# Mutating a nanobody against a HicB-like antitoxin

The surface covered by this nanobody had two parts: a set of strands with adjoining loops, rich in polar and aromatic side chains, and a largely hydrophobic helical face. It belonged to a HicB-like antitoxin domain-containing protein from Chloroflexota. All structures and binding effects described here were computed, and none were measured.

Target sequence: MGSVVAKRELVQRFEVVFEPDEDGGFHVYVPVLKGCHSWGATRAEARNQIREAIELWLETAREQGIPIPDRETVEVSSA

Starting nanobody: QVQLVESGGGVVQTGDSLMLSCTVSGHTSSILIMGWFRQTPRKQREFVAAISKYDGDTIYGNSVKGRFTVSRDNAKNMVYLRMNSLKPEDTAVYFCAVGGGVFVGDEPVATLAYWGQGTQVTVSS

Predicted complex (target, then binder):
Amino acid sequence: MGSVVAKRELVQRFEVVFEPDEDGGFHVYVPVLKGCHSWGATRAEARNQIREAIELWLETAREQGIPIPDRETVEVSSA
Amino acid sequence: QVQLVESGGGVVQTGDSLMLSCTVSGHTSSILIMGWFRQTPRKQREFVAAISKYDGDTIYGNSVKGRFTVSRDNAKNMVYLRMNSLKPEDTAVYFCAVGGGVFVGDEPVATLAYWGQGTQVTVSS
């Protein structure tokens, strides 16, 4: 139960990239979190796996004092 | 189910080179990190080197930096450890290990669920 502005810190959003894997399924990774990769046989499975990988990455970074990269979204004009 | 078989161990002289191989078979699609560890009788298992399956990032233990090189061949499901300039202190049983996990900074954080039986490397003075 969060006691801080827990909603923002309890729910974080990361963009992920899905790529078809040569061995079948999907390779998925988080560009802003270096070293955060996973794989799933289906897109849905890969999404679940990368969520777990992100959670591990963040927990480890916190324990080791590694800052989480700051992020924001920037709108650009479509051609 | 993943099976690991190391090969390439043996008895060599100080200054020699040796290459260890690890064949990874079975359900390998979910393997994300592949690494090498070593064990002497009196010490805790020591991290030697690791490589990321997908982006090929590597990290090395301080005692082997500049002398050892980890590499992989994803098509053959193999991981290698090239050991150059071997010293008596490198004498150990070397284990291949693989599993899930992430690299955070310069450290792999892995659930290395699968381990080989180990291969002995002995470096004579």

Residues are numbered sequentially along each chain, not by an antibody scheme. At the start, the binder's CDR1 and CDR2 loops met the target's strands around Asp21, His27 and His37 to Trp39, while CDR3 covered the helical face from Ala53 to Ala61. Each design was made from the best design so far and compared with it.

## Histidine at 54, asparagine at 102, tyrosine at 104

With histidine in place of Tyr54, asparagine in place of Val102 and tyrosine in place of Val104, predicted binding was weaker than at the start. No reliable pose emerged. Tyr54 had hydrogen-bonded to the target's Asp21, and both valines had rested against its Trp57. Polar or bulky replacements may have suited that hydrophobic face poorly, but the three effects could not be separated.

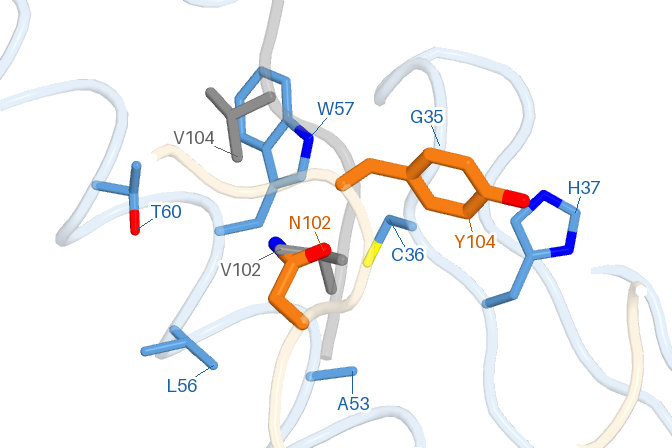
Asn102 and Tyr104 near the target's Leu56, Trp57 and Thr60, with old side chains gray, new ones orange and target residues blue. These views use one predicted model apiece and draw its polar contacts as dashes; only those that persist from model to model count as bonds in the text.

## Isoleucine at 107

Isoleucine in place of Glu107 raised predicted binding, and the mutation was kept. This CDR3 glutamate had only grazed the target's Gln64, and isoleucine made no consistent contact in this model, so the contacts did not explain the gain. Removing a charge beside a hydrophobic patch may have helped.

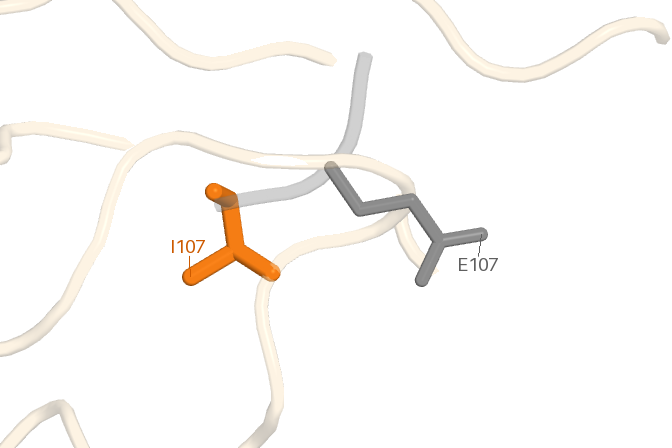
Isoleucine in place of Glu107, with the old binder overlaid on the new pose and no target residue close enough to draw.

## Glycine at 103

Glycine in place of Phe103 was expected to weaken binding greatly. The phenylalanine had lain against the target's Gly35 and formed a backbone-to-backbone hydrogen bond with it, whereas the mutant had no dependable pose. Glycine can make the same bond, so the ring probably mattered for packing or for holding CDR3 in shape.

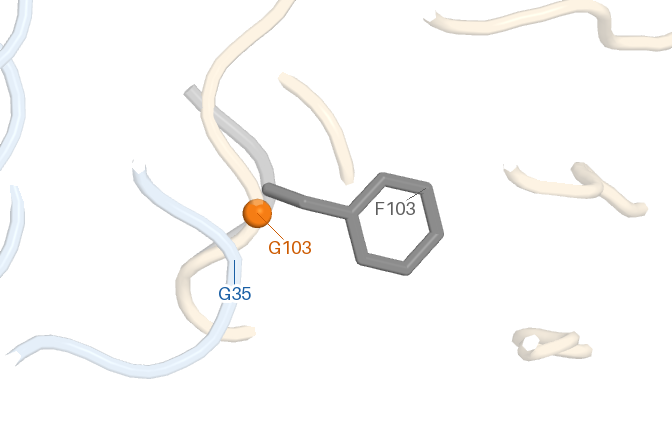
Glycine in place of Phe103, beside the target's Gly35.

## Asparagine at 105

For asparagine in place of Gly105, the prediction was a large loss of binding. This CDR3 glycine had just brushed the target's Gln64 and Ile66, and the mutant could not be placed with confidence. The loop may have needed glycine's flexibility or lacked room for a side chain.

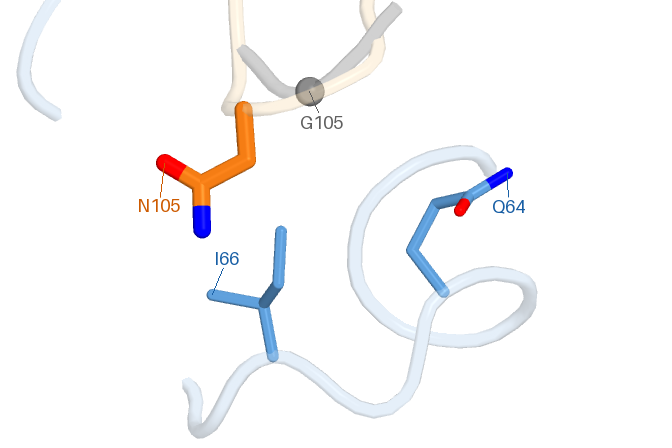
Asparagine in place of Gly105, near the target's Gln64 and Ile66.

## Alanine at 29

With alanine in place of Ser29, the modelled binder engaged the target better, and this became the best design so far, retaining Ile107. Both residues sat against the target's Trp39. The CDR1 serine had made no hydrogen bond to the target, so a plain methyl group was plausibly a better neighbour for the aromatic ring.

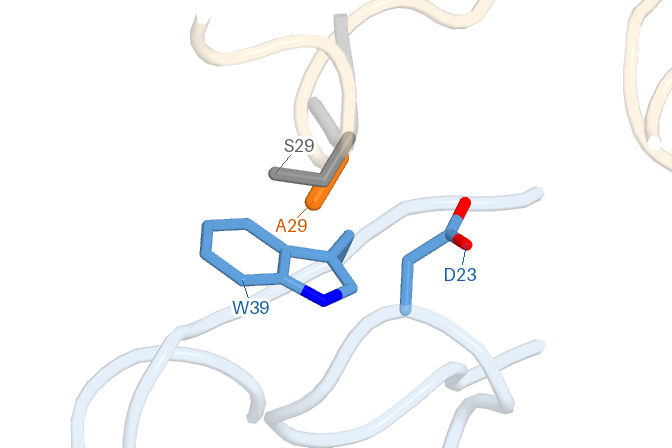
Alanine in place of Ser29, with the target's Asp23 and Trp39.

## Serine at 28, glutamate at 54, tyrosine at 57

Predicted binding dropped steeply with serine in place of Thr28, glutamate in place of Tyr54 and tyrosine in place of Asp57. The pose became uncertain. Thr28 had hardly reached the target's Asp23, but Asp57 had formed a salt bridge with its Lys34. Losing that pair could have hurt, as could putting a negative charge near the target's Asp21.

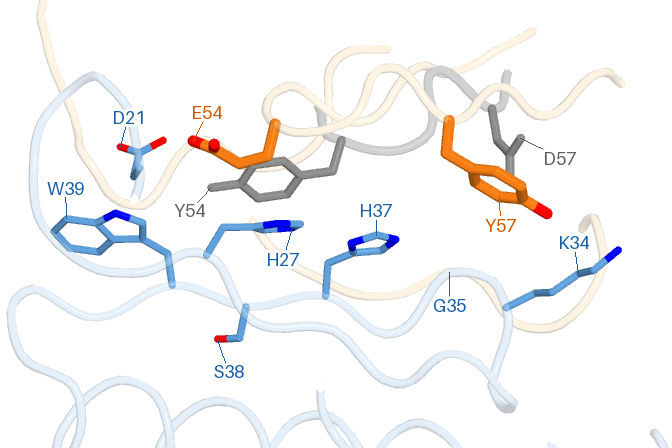
Glu54 and Tyr57 of the binder, with the target's Asp21, His27, Lys34 and His37.

## Isoleucine at 52

Isoleucine in place of Ser52 was computed to weaken binding severely. Neither residue held a steady contact with the target. However, the binder's nearby Asp55 lost its hydrogen bond and packing with the target's His37, even as Ala29 and Leu32 gained contacts. The larger, branched side chain probably disturbed CDR2 indirectly.

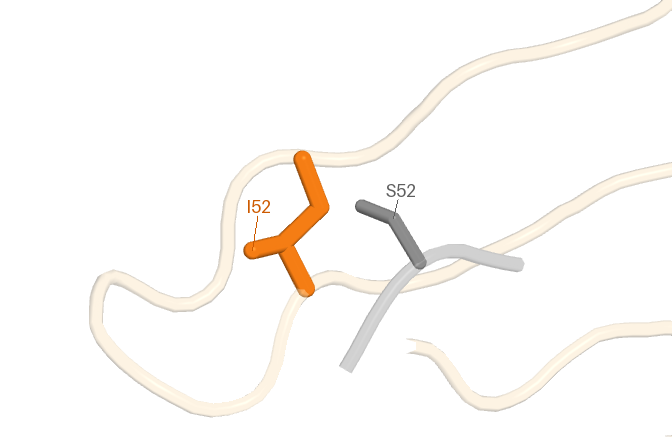
Isoleucine in place of Ser52, with no target residue close enough to draw.

## Phenylalanine at 54

Phenylalanine in place of Tyr54 reduced predicted binding sharply. The ring still lay on the target's His27, but the hydrogen bond to Asp21 and the packing on His37 were gone. Since only a hydroxyl had been removed, that group appeared to anchor the ring in this pose.

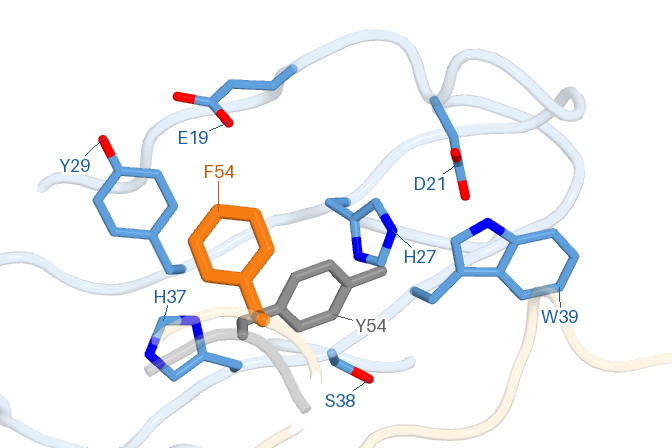
Phenylalanine in place of Tyr54, with the target's Asp21, His27 and His37.

## Serine at 53

With serine in place of Lys53, the target was predicted to be held far less well. The CDR2 lysine had formed a salt bridge with the target's Asp23, and no convincing pose remained without it. A short, neutral serine presumably could not supply the reach or charge that this acidic loop favored.

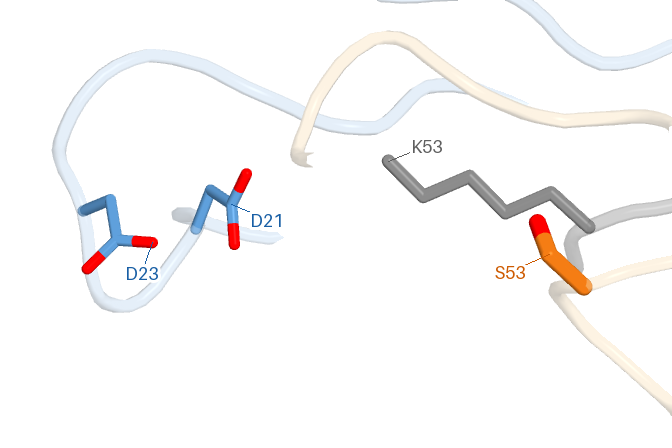
Serine in place of Lys53, near the target's Asp21 and Asp23.

## Glycine at 30, leucine at 54, aspartate at 101

Modelled binding fell a long way with glycine in place of Ser30, leucine in place of Tyr54 and aspartate in place of Gly101. Ser30 had leaned on the target's Trp39, and Gly101 had skimmed its His37. Leucine could not reproduce tyrosine's bond to the target's Asp21, and aspartate may have crowded CDR3, but without a trustworthy pose the cause stayed open.

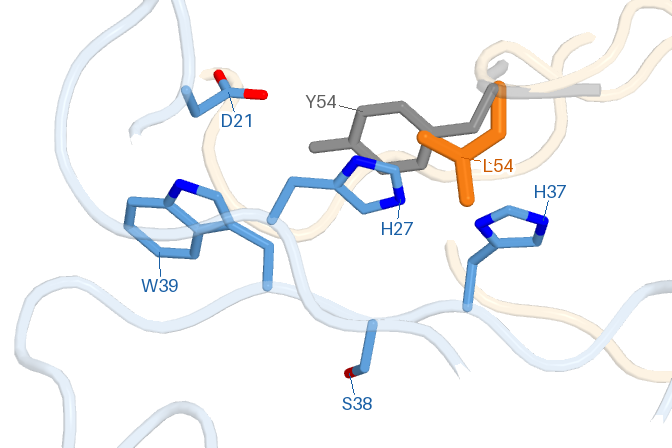
Leucine in place of Tyr54, overlaid on the earlier pose with the target's Asp21, His27 and His37.

## Threonine at 53, aspartate at 103, proline at 107

Threonine in place of Lys53, aspartate in place of Phe103 and proline in place of Ile107 were together expected to weaken binding greatly. The model found no settled pose. The mutations removed the lysine paired with the target's Asp23, the ring beside its Gly35, and an isoleucine that by now rested on its Gln64. Any of these could have contributed.

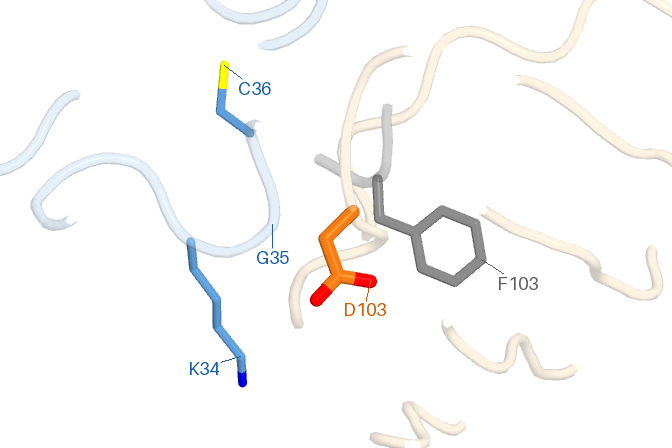
Aspartate in place of Phe103, near the target's Lys34, Gly35 and Cys36.

## Glycine at 107

For glycine in place of Ile107, the computed result was much weaker binding. Contact with the target's Gln64 vanished, and extra packing by the binder's Tyr54 and Phe103 did not compensate. Merely lacking a charge was therefore not enough here, and isoleucine's bulk seemed useful too.

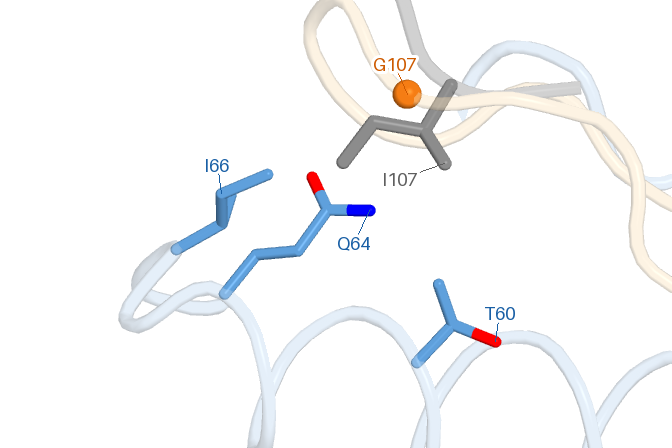
Glycine in place of Ile107, near the target's Thr60, Gln64 and Ile66.

## Valine at 29, histidine at 32, tyrosine at 103

With valine in place of Ala29, histidine in place of Leu32 and tyrosine in place of Phe103, predicted engagement was far poorer. Ala29 and Leu32 had fitted against the target's Trp39 and Ser38, while Phe103's backbone had bonded to its Gly35 and Trp57. Added bulk or polarity may have spoiled these fits, though the uncertain pose singled out none.

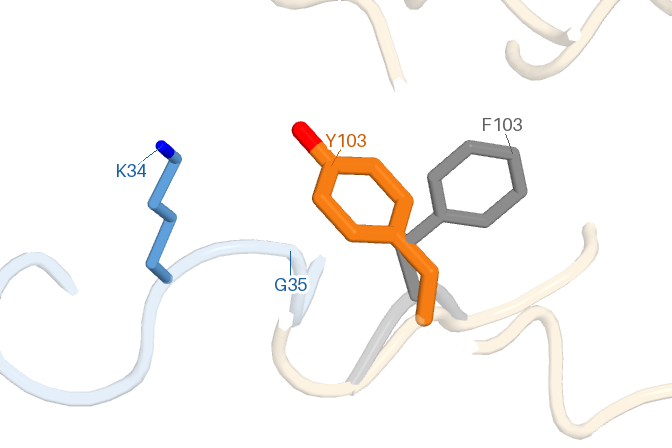
Tyrosine in place of Phe103, beside the target's Lys34 and Gly35.

## Glutamate at 55, isoleucine at 104, glycine at 107

Predicted binding declined with glutamate in place of Asp55, isoleucine in place of Val104 and glycine in place of Ile107. Glu55 kept the bond to the target's His37 and also reached its Lys34 and Gly35, while Ile104 extended to its Ile66. Yet Gly107 lost the target's Gln64, Phe103 its bond to Trp57, and Val109 its contact with Thr60. The drop was milder than with Gly107 alone, hinting that the other mutations partly compensated.

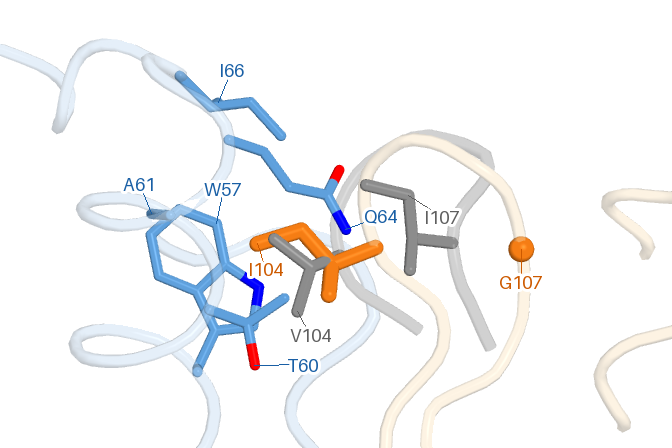
Ile104 and Gly107 of the binder, with the target's Trp57, Thr60, Gln64 and Ile66.

## Isoleucine at 28, threonine at 54, glutamate at 57

Isoleucine in place of Thr28, threonine in place of Tyr54 and glutamate in place of Asp57 left expected binding about the same, and were not kept. The pose shifted, and none of the new residues held a steady contact. Bonds from CDR2 to the target's Asp21, Lys34 and His37 disappeared. Instead, the binder's Leu32 packed on His37 and Gly101 bonded to its backbone, which may have offset the losses.

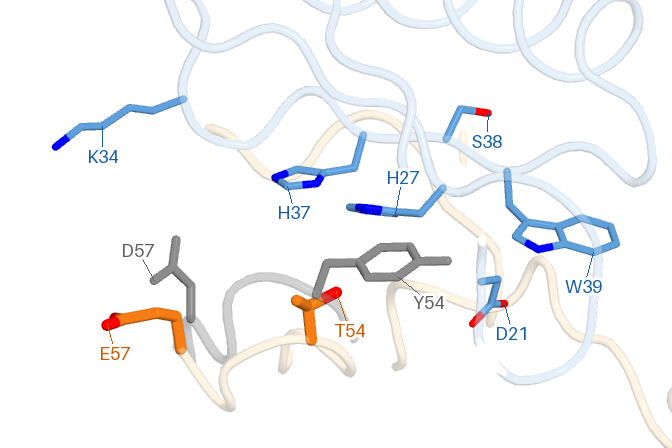
Thr54 and Glu57 of the binder, with the target's Asp21, His27, Lys34 and His37.

## Arginine at 107

Arginine in place of Ile107 was predicted to reduce binding heavily. Packing against the target's Gln64 dwindled to a glancing touch. With glutamate, glycine and arginine all faring worse than isoleucine, the position appeared to prefer a substantial hydrophobic side chain.

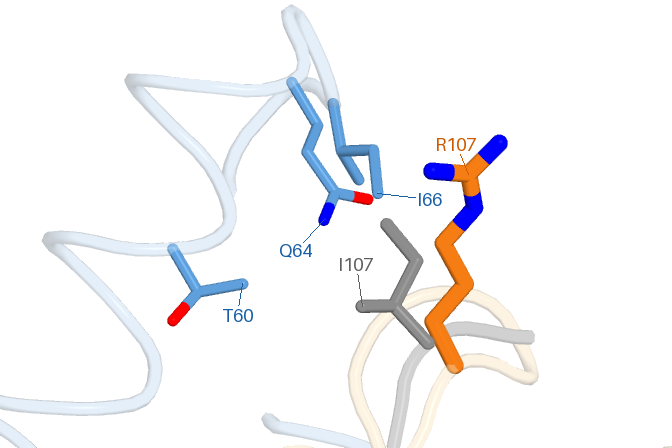
Arginine in place of Ile107, near the target's Thr60, Gln64 and Ile66.

## Proline at 109

With proline in place of Val109, the modelled binder held the target less well. Valine's packing on the target's Leu56 and Thr60 was lost. The rest of CDR3 gained some contacts but gave up others, including Phe103's bond to the target's Trp57, suggesting that proline's constrained backbone had reshaped the loop.

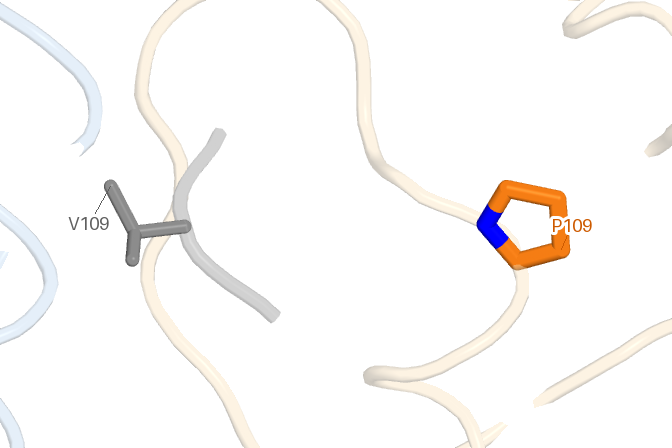
Proline in place of Val109, with the old binder overlaid on the new pose and no target residue close enough to draw.

## Glycine at 30, proline at 106, leucine at 108

Predicted binding rose with glycine in place of Ser30, proline in place of Asp106 and leucine in place of Pro108, and all three were kept. Gly30 touched the target's Trp39 more lightly than serine had, Pro106 just reached its Ile66, and position 108 still made no steady contact. Ala29 and Tyr54 gained packing on the target's Asp23 and Asp21, respectively, while Ile107 left Gln64. Subtle changes in loop shape may have helped, but no single mutation could be credited.

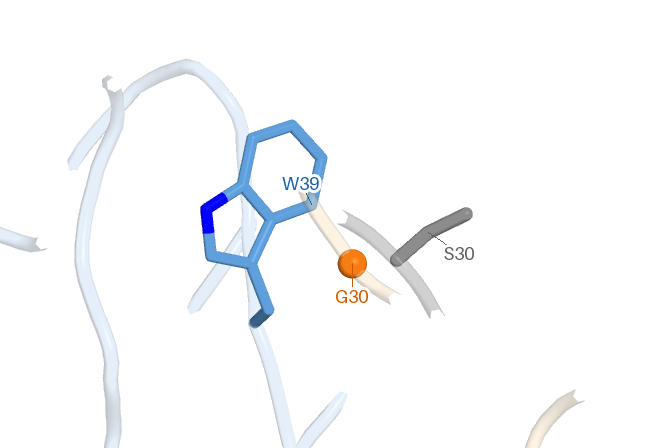
Glycine in place of Ser30, beside the target's Trp39.

## The best design overall

The best design carried Ala29, Gly30, Pro106, Ile107 and Leu108. It was predicted to bind far better than the starting nanobody, with a confidently modelled interface.

Final sequence: QVQLVESGGGVVQTGDSLMLSCTVSGHTAGILIMGWFRQTPRKQREFVAAISKYDGDTIYGNSVKGRFTVSRDNAKNMVYLRMNSLKPEDTAVYFCAVGGGVFVGPILVATLAYWGQGTQVTVSS

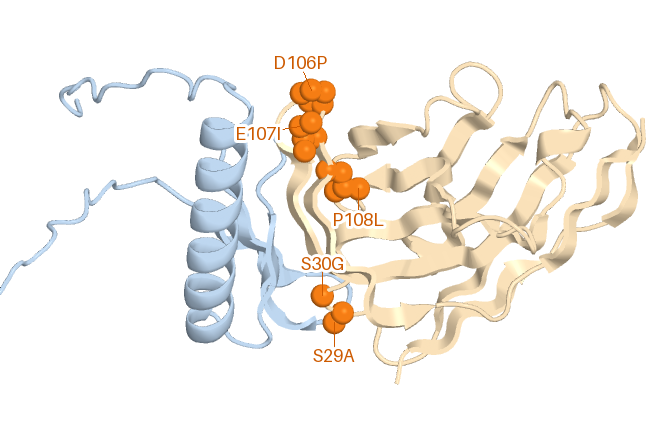
The whole final complex, with the target pale blue, the binder pale orange and the side chains that differ from the start as orange spheres.

## What the predictions favor

Against the target's strands and loops, the predictions favor matched polar partners in CDR2: Lys53 for the target's Asp23, Tyr54 with its hydroxyl for Asp21, Asp55 for His37 and Asp57 for Lys34. Lys53 and Tyr54 have the support of single mutations, although a shifted pose managed without the tyrosine. In CDR1, they favor a small, nonpolar Ala29 against the target's Trp39.

On the helical face formed by the target's Leu56, Trp57 and Thr60, they favor hydrophobic CDR3 side chains: Val102, Val104, Ile107 and Val109. Phe103 supports this patch with its ring and its backbone bond to the target's Gly35.

The changes to avoid, by these predictions, are added bulk at the binder's Ser52 or Gly105, loss of Lys53's charge or Phe103's ring, phenylalanine at 54, a charged residue or glycine at 107, and proline at 109.